The target was the HoxA-like transcriptional regulator from Halorhabdus.

Target sequence: MAPIQAVLVSSPDEDVVSSLTATLRDRWPTRTATSPDETTRSLDENVTVVVFDTAFAGLSLDDLAAMTTEQSPDAQVLQLGTSMDPNAGRADAVLTHAAETDTICSTVDRLQRRARYNRLLSRFYSLSRARSERASENETDKSAQEIADIKCELDELAAALDDEDLFDAALGSTDGVP

Starting minibinder sequence: SKEEYKEQAKKYLFKSEAIIKRLKKRKLSEDTKETAELIADIFLGIFKRGEKAGASEEKVEKAYKKFQKQIGKIIQ

The predicted pose of the binder on its target:
């Protein structure tokens, strides 16, 4: 019924991976990666949040963005760690390593709602276009029912997201507000 | 300023409503009309929320271009 919304924890520090996995796995399927190669191999369309530790050598946010675009198109990125790089705005959310468990979970939950909205909106467009192309058919309205069900869920998600999150979810990733 | 962004978002909301009015006058199948109305409802909601939040003109224009694209694909 609900699509899979797995979390990938990507950090070179096994203690960070272990701690975050313990925090997250009760709520979301949780995958782990401790190297750039393992991070790449762990991405697929079922990963909707990547918790990315900036402590990685040899794996940048730009690298991750390229990977997710190809392998996990709905994925939202939670940057874990302070950055002196002004490019920190490329992540969808930023927390420090000192962040409390409740803050990590609420942040991941928010990003998961954004990812679901984006995915459902994309499916809504796809089904809507397909329905329009066969408008001369006099057969079933199965797609009409699925479209209506998706619309209802989009309305529910929209009510649960604040204004900035909804707008950003509808547009995909953001460069930040000028 | 946030007030300038709200005025820009209002502009795109008005443009979007005009497109919807023109769609209602077109000779389209009932399925196509229903589908276009659902897409329009989603995007009008997004524009109204962008107006409230003071979303930047760049973001609102990008959303409007997505709306035009999706409507165009529906009505071809």
């Amino acid at each position: 019924m609900a699509p899979i919304q797995a979390v990938l924890v990507s950090s070179p520090d096994e203690d960070v991976v272990s701690s975050l996995t313990a925090t997250l796995r009760d709520r979301w399927p949780t995958r782990t990666a401790t190297s750039p190669d393992e991070t790449t191999r762990s991405l697929d369309e079922n990963v909707t949040v990547v918790v990315f530790d900036t402590a990685f050598a040899g794996l940048s946010l730009d690298d991750l963005a390229a990977m997710t675009t190809e392998q996990s198109p709905d994925a939202q990125v939670l940057q874990l760690g302070t950055s002196m790089d002004p490019n920190a705005g490329r992540a969808d959310a930023v927390l420090t390593h000192a962040a409390e468990t409740d803050t990590i979970c609420s942040t991941v939950d928010r990003l998961q709602r954004r990812a679901r909205y984006n995915r459902l909106l994309s499916r809504f467009y796809s089904l809507s276009r397909a329905r329009s192309e066969r408008a001369s058919e006099n057969e079933t309205d199965k797609s009409a029912q699925e479209i209506a069900d998706i619309k209802c869920e989009l309305d529910e998600l929209a009510a649960a997201l604040d204004d900035e999150d909804l707008f950003d979810a509808a547009l995909g990733s953001t460069d930040g507000v000028p | 300023s946030k007030e300038e962004y709200k005025e820009q978002a209002k502009k795109y909301l008005f443009k979007s409503e005009a497109i919807i009015k023109r769609l209602k006058k077109r000779k389209l199948s009932e399925d196509t009309k229903e589908t276009a109305e659902l897409i329009a409802d989603i995007f009008l909601g997004i524009f109204k929320r962008g107006e409230k939040a003071g979303a930047s003109e760049e973001k609102v224009e990008k959303a409007y271009k997505k709306f035009q694209k999706q409507i165009g694909k529906i009505i071809q």

All structures and binding effects described here were computed rather than measured, and could be mistaken.

## Variant 1: L38G+Q70E

The starting design served as the first template. In its second helix, L38 packed against the target's F124 and K151, while Q70, in the third helix, lay against target Y125. L38G+Q70E was predicted to be harmful to binding. Glycine, having no side chain, only grazed its partners. E70 stayed on Y125 and formed a salt bridge with target R129, but binder K66 lost its hydrogen bond to the backbone of target L171. The cost could not be assigned to either swap, and neither was kept.

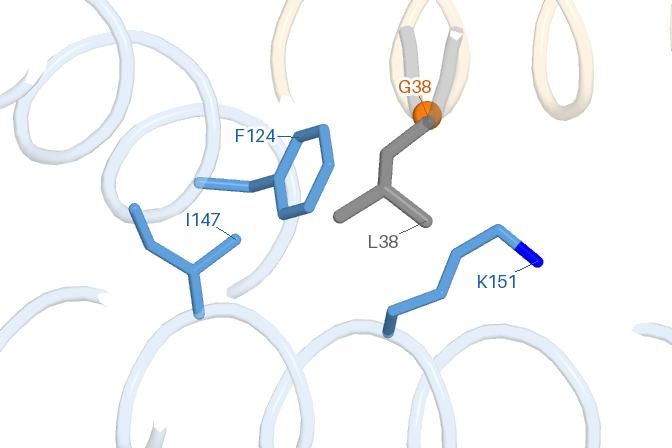
L38G beside target F124, I147 and K151, with the old side chain in gray, the new one in orange and target residues in blue. Here and below, any dashes link polar atoms that lie close in one sampled model; the discussion ignores those that don't recur across predictions.

## Variant 2: D41P+R49K

In the second helix, D41 formed a salt bridge with target K151. R49 hydrogen-bonded to the target backbone at A158 and L161, packed against L166 and paired with D163. D41P+R49K left the predicted hold far looser, and no reliable bound arrangement emerged. Proline may have distorted the helix, and lysine, though still positive, lacks the branched group with which arginine bonds to several partners at once.

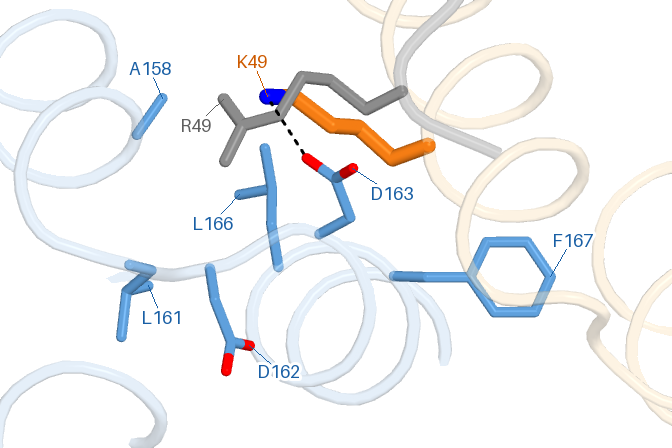
R49K with target A158, L161, D162, D163, L166 and F167.

## Variant 3: T35D+K73A

Second-helix T35 rested on target S128, and third-helix K73 lay against the like-charged target R129. For this binder, T35D+K73A was computed to be about neutral. D35 gained a salt bridge to target R131 and A73 touched Y125, but binder E34 lost its own bridge to R131. One ion pair may simply have displaced another, and the template stood.

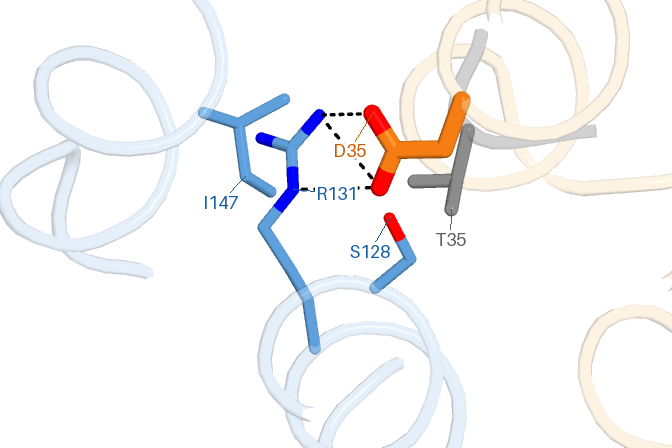
T35D with target S128, R131 and I147.

## Variant 4: S29I+K59N

Loop residue S29 had no lasting contact with the target, whereas third-helix K59 lay across the target's F167 and L171 and paired with D168. With S29I+K59N, the binder was expected to bind far worse, and it could not be placed on the target with confidence. Short, neutral asparagine probably could not replace lysine's reach and charge, although an effect of isoleucine on the loop was also possible.

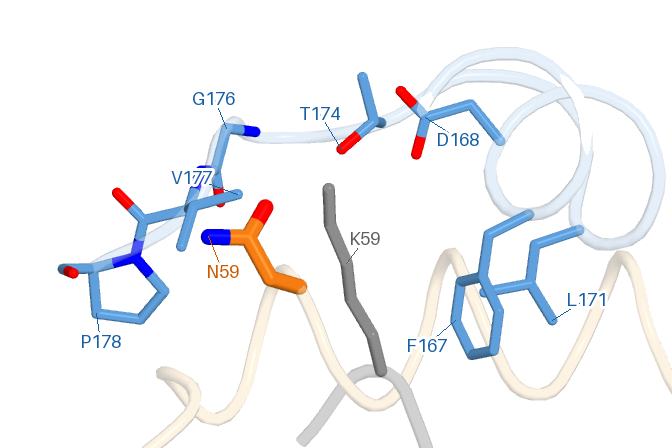
K59N, laid onto the earlier design's pose, with target F167, D168, L171, T174, G176, V177 and P178.

## Variant 5: S29P+T35D

This variant again changed the unengaged S29, along with T35 on target S128. The S29P+T35D change seemed to do little to predicted binding and was not kept. P29 merely brushed target A135, and D35 again paired with R131. An additional salt bridge in this region was apparently not enough to improve the design.

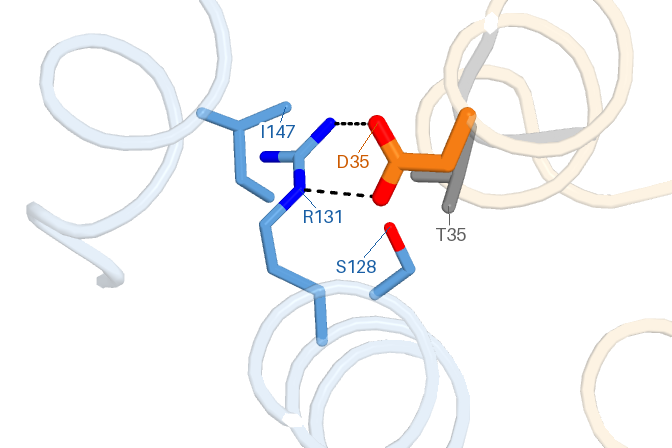
T35D shown among target S128, R131 and I147.

## Variant 6: T35N+K52R

T35 still lay on target S128, while K52, late in the second helix, hardly reached target D163. T35N+K52R was predicted to be beneficial and became the template. N35 hydrogen-bonded to the target's R131 and S132 and to the backbone of S128, and R52 formed a salt bridge with D163. Unlike aspartate, asparagine can both donate and accept hydrogen bonds, which plausibly suited this polar patch, though either swap could have supplied the gain.

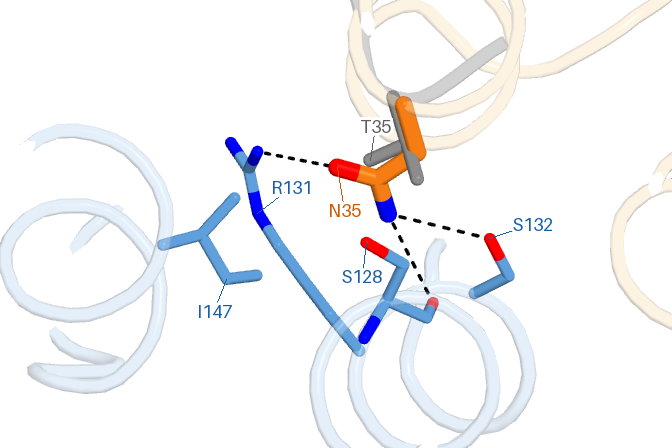
T35N with target S128, R131, S132 and I147.

## Variant 7: A53G+I74M

At the end of the second helix, A53 touched the target's D163 and E164. Near the binder's C-terminus, I74 packed against target S128, R129 and S132. A53G+I74M loosened the modelled hold and was dropped. Both new residues made only glancing contact, and binder R52 no longer packed against D163. Removing a methyl group and exchanging a branched side chain for a flexible one probably weakened the fit at both ends of the interface.

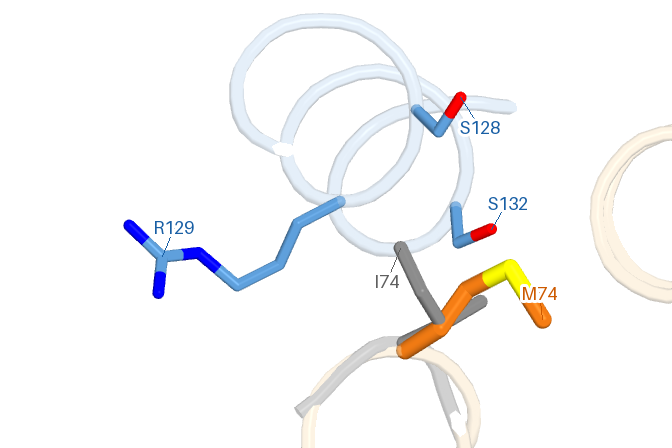
I74M with target S128, R129 and S132.

## Variant 8: E34Q+R52M

Both of these second-helix residues formed salt bridges, E34 with target R131 and R52 with target D163. E34Q+R52M was computed to hinder binding, so the template was unchanged. Q34 retained a hydrogen bond to R131, but M52 scarcely met D163. Each swap removed a charge complementary to the target, the likely source of the loss.

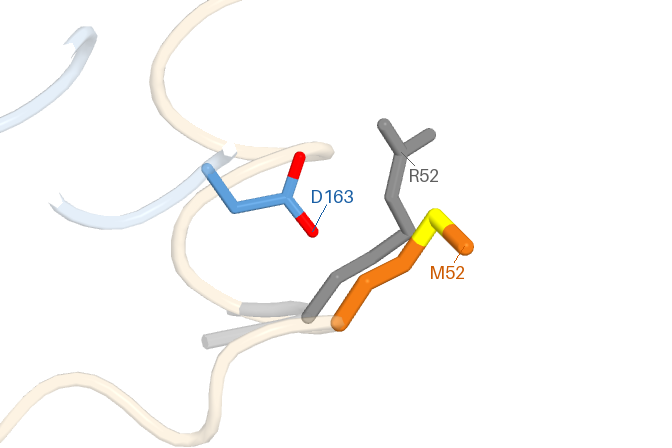
R52M beside target D163.

## Variant 9: F43H+A55I

Second-helix F43 packed against target Y125, and A55, in the loop before the third helix, touched target F167. With F43H+A55I, the binder was expected to bind better, and both swaps were carried forward. H43 hydrogen-bonded to Y125, while I55 kept the contact with F167 and extended to target D163 and E164. Binder K59 also gained a salt bridge to E164. A polar ring beside the tyrosine and fuller cover of the phenylalanine were both plausible contributors.

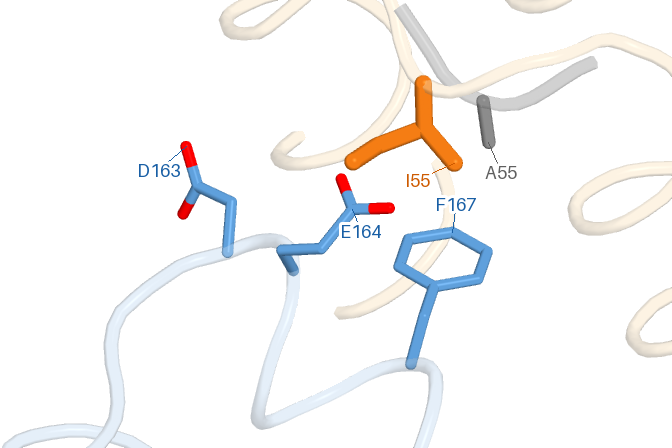
A55I with target D163, E164 and F167.

## Variant 10: E58R+I74V

In the third helix, E58 made no sustained contact with the target, and I74 lay against target S128 and R129. The E58R+I74V change seemed to do almost nothing to predicted binding and was not adopted. R58 was likewise unengaged, and V74 touched only S128. The charge at position 58 and the extra carbon of isoleucine both appeared dispensable.

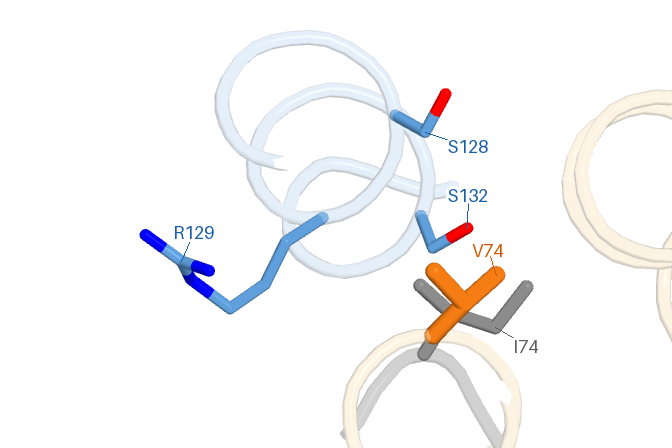
I74V with target S128, R129 and S132.

## Variant 11: I39L+I42M

In the middle of the second helix, I39 packed against the target's F124 and Y125, and I42 against L121, F124 and K151. I39L+I42M was predicted to be harmful and was set aside. L39 lost Y125, and although M42 additionally reached target L154, binder D41 lost its salt bridge to K151. Both swaps preserved hydrophobicity, suggesting that side-chain shape also mattered here.

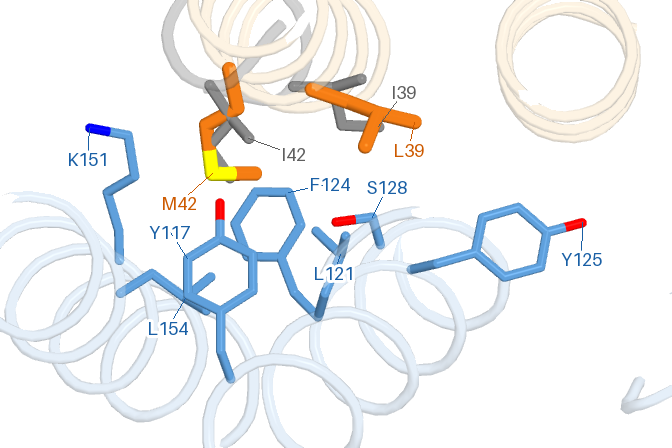
I42M and I39L with target Y117, L121, F124, Y125, S128, K151 and L154.

## Variant 12: D31A+L38G+I74V

Early in the second helix, D31 paired with target R131 and touched A135. L38 still lay on target F124 and K151, and I74 on S128 and R129. D31A+L38G+I74V tightened the predicted hold and became the template. A31 and V74 still touched R131 and S128 respectively, G38 contributed almost no contact, and binder Q70 gained a hydrogen bond to target D175. These mostly reduced contacts did not explain the gain. L38G had also featured in the weaker first variant, so its effect probably depended on the accompanying swaps.

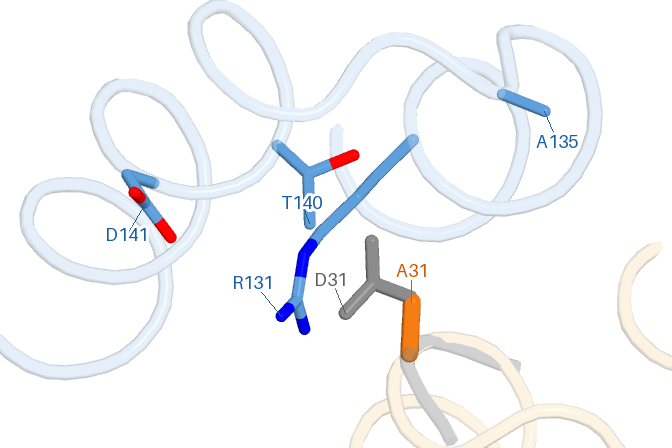
D31A with target R131, A135, T140 and D141.

## Variant 13: I39G+H43L

Binder I39 covered the target's F124 and Y125, and H43, a helical turn away, hydrogen-bonded to Y125. I39G+H43L was computed to hinder binding and was not retained. G39 made a backbone hydrogen bond to Y125 but offered no side-chain packing, and L43 barely reached the tyrosine. The likely cost was poorer coverage of these aromatic rings, together with the loss of histidine's bond.

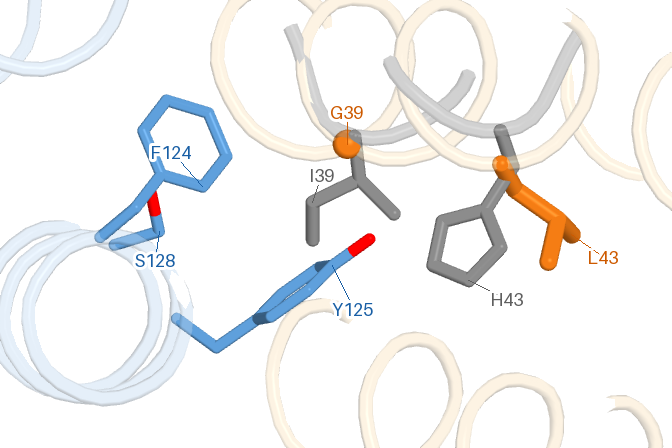
I39G and H43L with target F124, Y125 and S128.

## Variant 14: I42F+I46F

I42 sat against the target's L121, F124 and K151, and its second-helix neighbor I46 against L166 and F167. With I42F+I46F, the binder was expected to bind far worse, and the template stood. F42 reached target L154 and F46 reached Y117 and A170, but both F42 and binder D41 lost contact with K151. The rings may have been too bulky for the helix to seat as before, despite their new hydrophobic contacts.

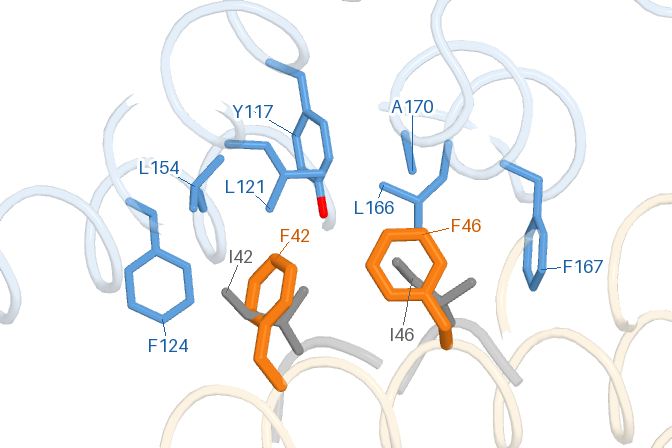
I42F and I46F with target Y117, L121, F124, L154, L166, F167 and A170.

## Variant 15: G38F+I46W+I55Y

Binder G38 only skirted target F124 and K151, I46 packed against L166 and F167, and loop residue I55 lay on E164 and F167. The G38F+I46W+I55Y change seemed to hurt predicted binding severely, leaving no dependable model of the complex. Crowding by the aromatic side chains was a reasonable inference, consistent with the previous variant's ring at position 46, but no swap was tested alone. None was kept.

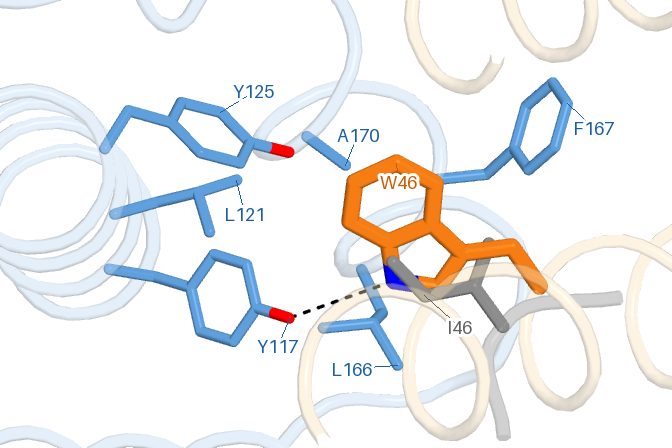
I46W with target Y117, L121, Y125, L166, F167 and A170.

## Variant 16: A31D+A53H+A63M

Here the binder's A31 touched target R131, A53 touched D163, and third-helix A63 touched F167. A31D+A53H+A63M was predicted to be largely inconsequential and was not adopted. D31 regained its salt bridge, H53 hydrogen-bonded to D163, and M63 spread onto target A170 and L171. The gains may have been offset as binder K62 left L171 and Q70 lost its bond to target D175.

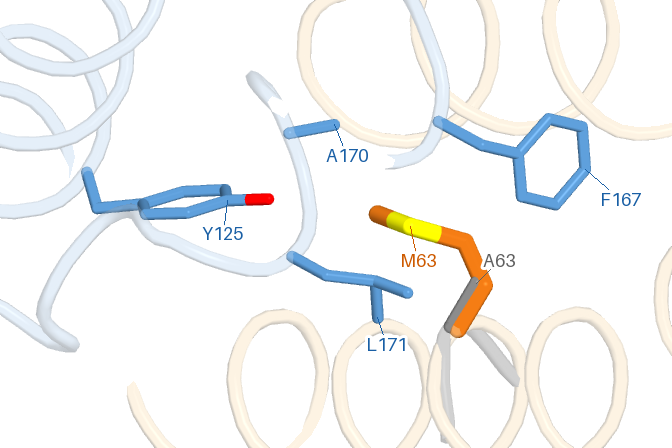
A63M with target Y125, F167, A170 and L171.

## Variant 17: A31E+E34D

The binder's A31 and E34 both met target R131, the former by packing and the latter through a salt bridge. A31E+E34D left the modelled hold looser and was dropped. D34 kept the bridge, but E31 lay close to the like-charged target D141, and binder D41 lost its pairing with K151. Repulsion from the longer acid at position 31, or a shift caused by the shorter one at 34, may have been responsible.

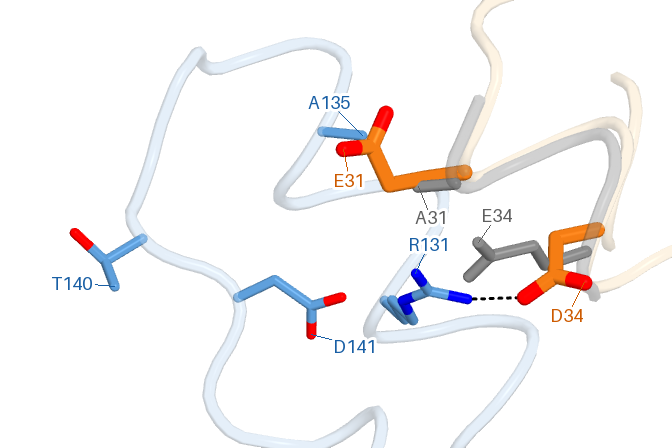
A31E and E34D with target R131, A135, T140 and D141.

## What the target favored

The best design was variant 12, which carried D31A+T35N+L38G+F43H+K52R+A55I+I74V relative to the start. It was predicted to bind far better than the starting design, with a confidently modelled interface.

Final sequence: SKEEYKEQAKKYLFKSEAIIKRLKKRKLSEATKENAEGIADIHLGIFKRGERAGISEEKVEKAYKKFQKQIGKVIQ

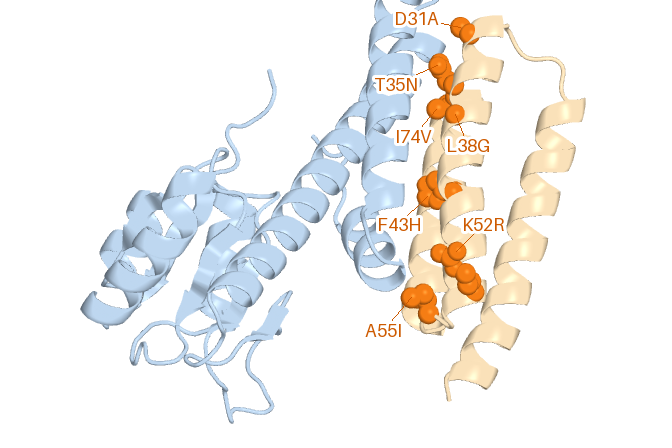
The final complex, with the target in pale blue, the binder in pale orange and side chains differing from the start as orange spheres.

The predictions favored moderately sized, branched hydrophobic residues at the center of the interface. The binder's I39, I42 and I46 covered the target's L121, F124, Y125, L166 and F167, with I55, V60 and A63 also meeting F167. Around this core, they favored matched polar groups: an amide at binder position 35 for target S128, R131 and S132, histidine at 43 for Y125, and acids at 34 and 41 for R131 and K151. The target's acidic stretch suited long, positive binder side chains, with R49 and R52 facing D163 and K59 facing E164 and D168. Binder R49 and K66 also bonded to the target backbone. Small residues sufficed at binder positions 31 and 38.

The predictions disfavored variants with aromatic bulk at binder positions 42 and 46, proline within the second helix, glycine at 39 or 53, or a long acid near target D141, as well as those that shortened or neutralized the key charged residues. Because the swaps were always made in combination, these preferences remained inferences, and added contacts alone did not reliably improve predicted binding.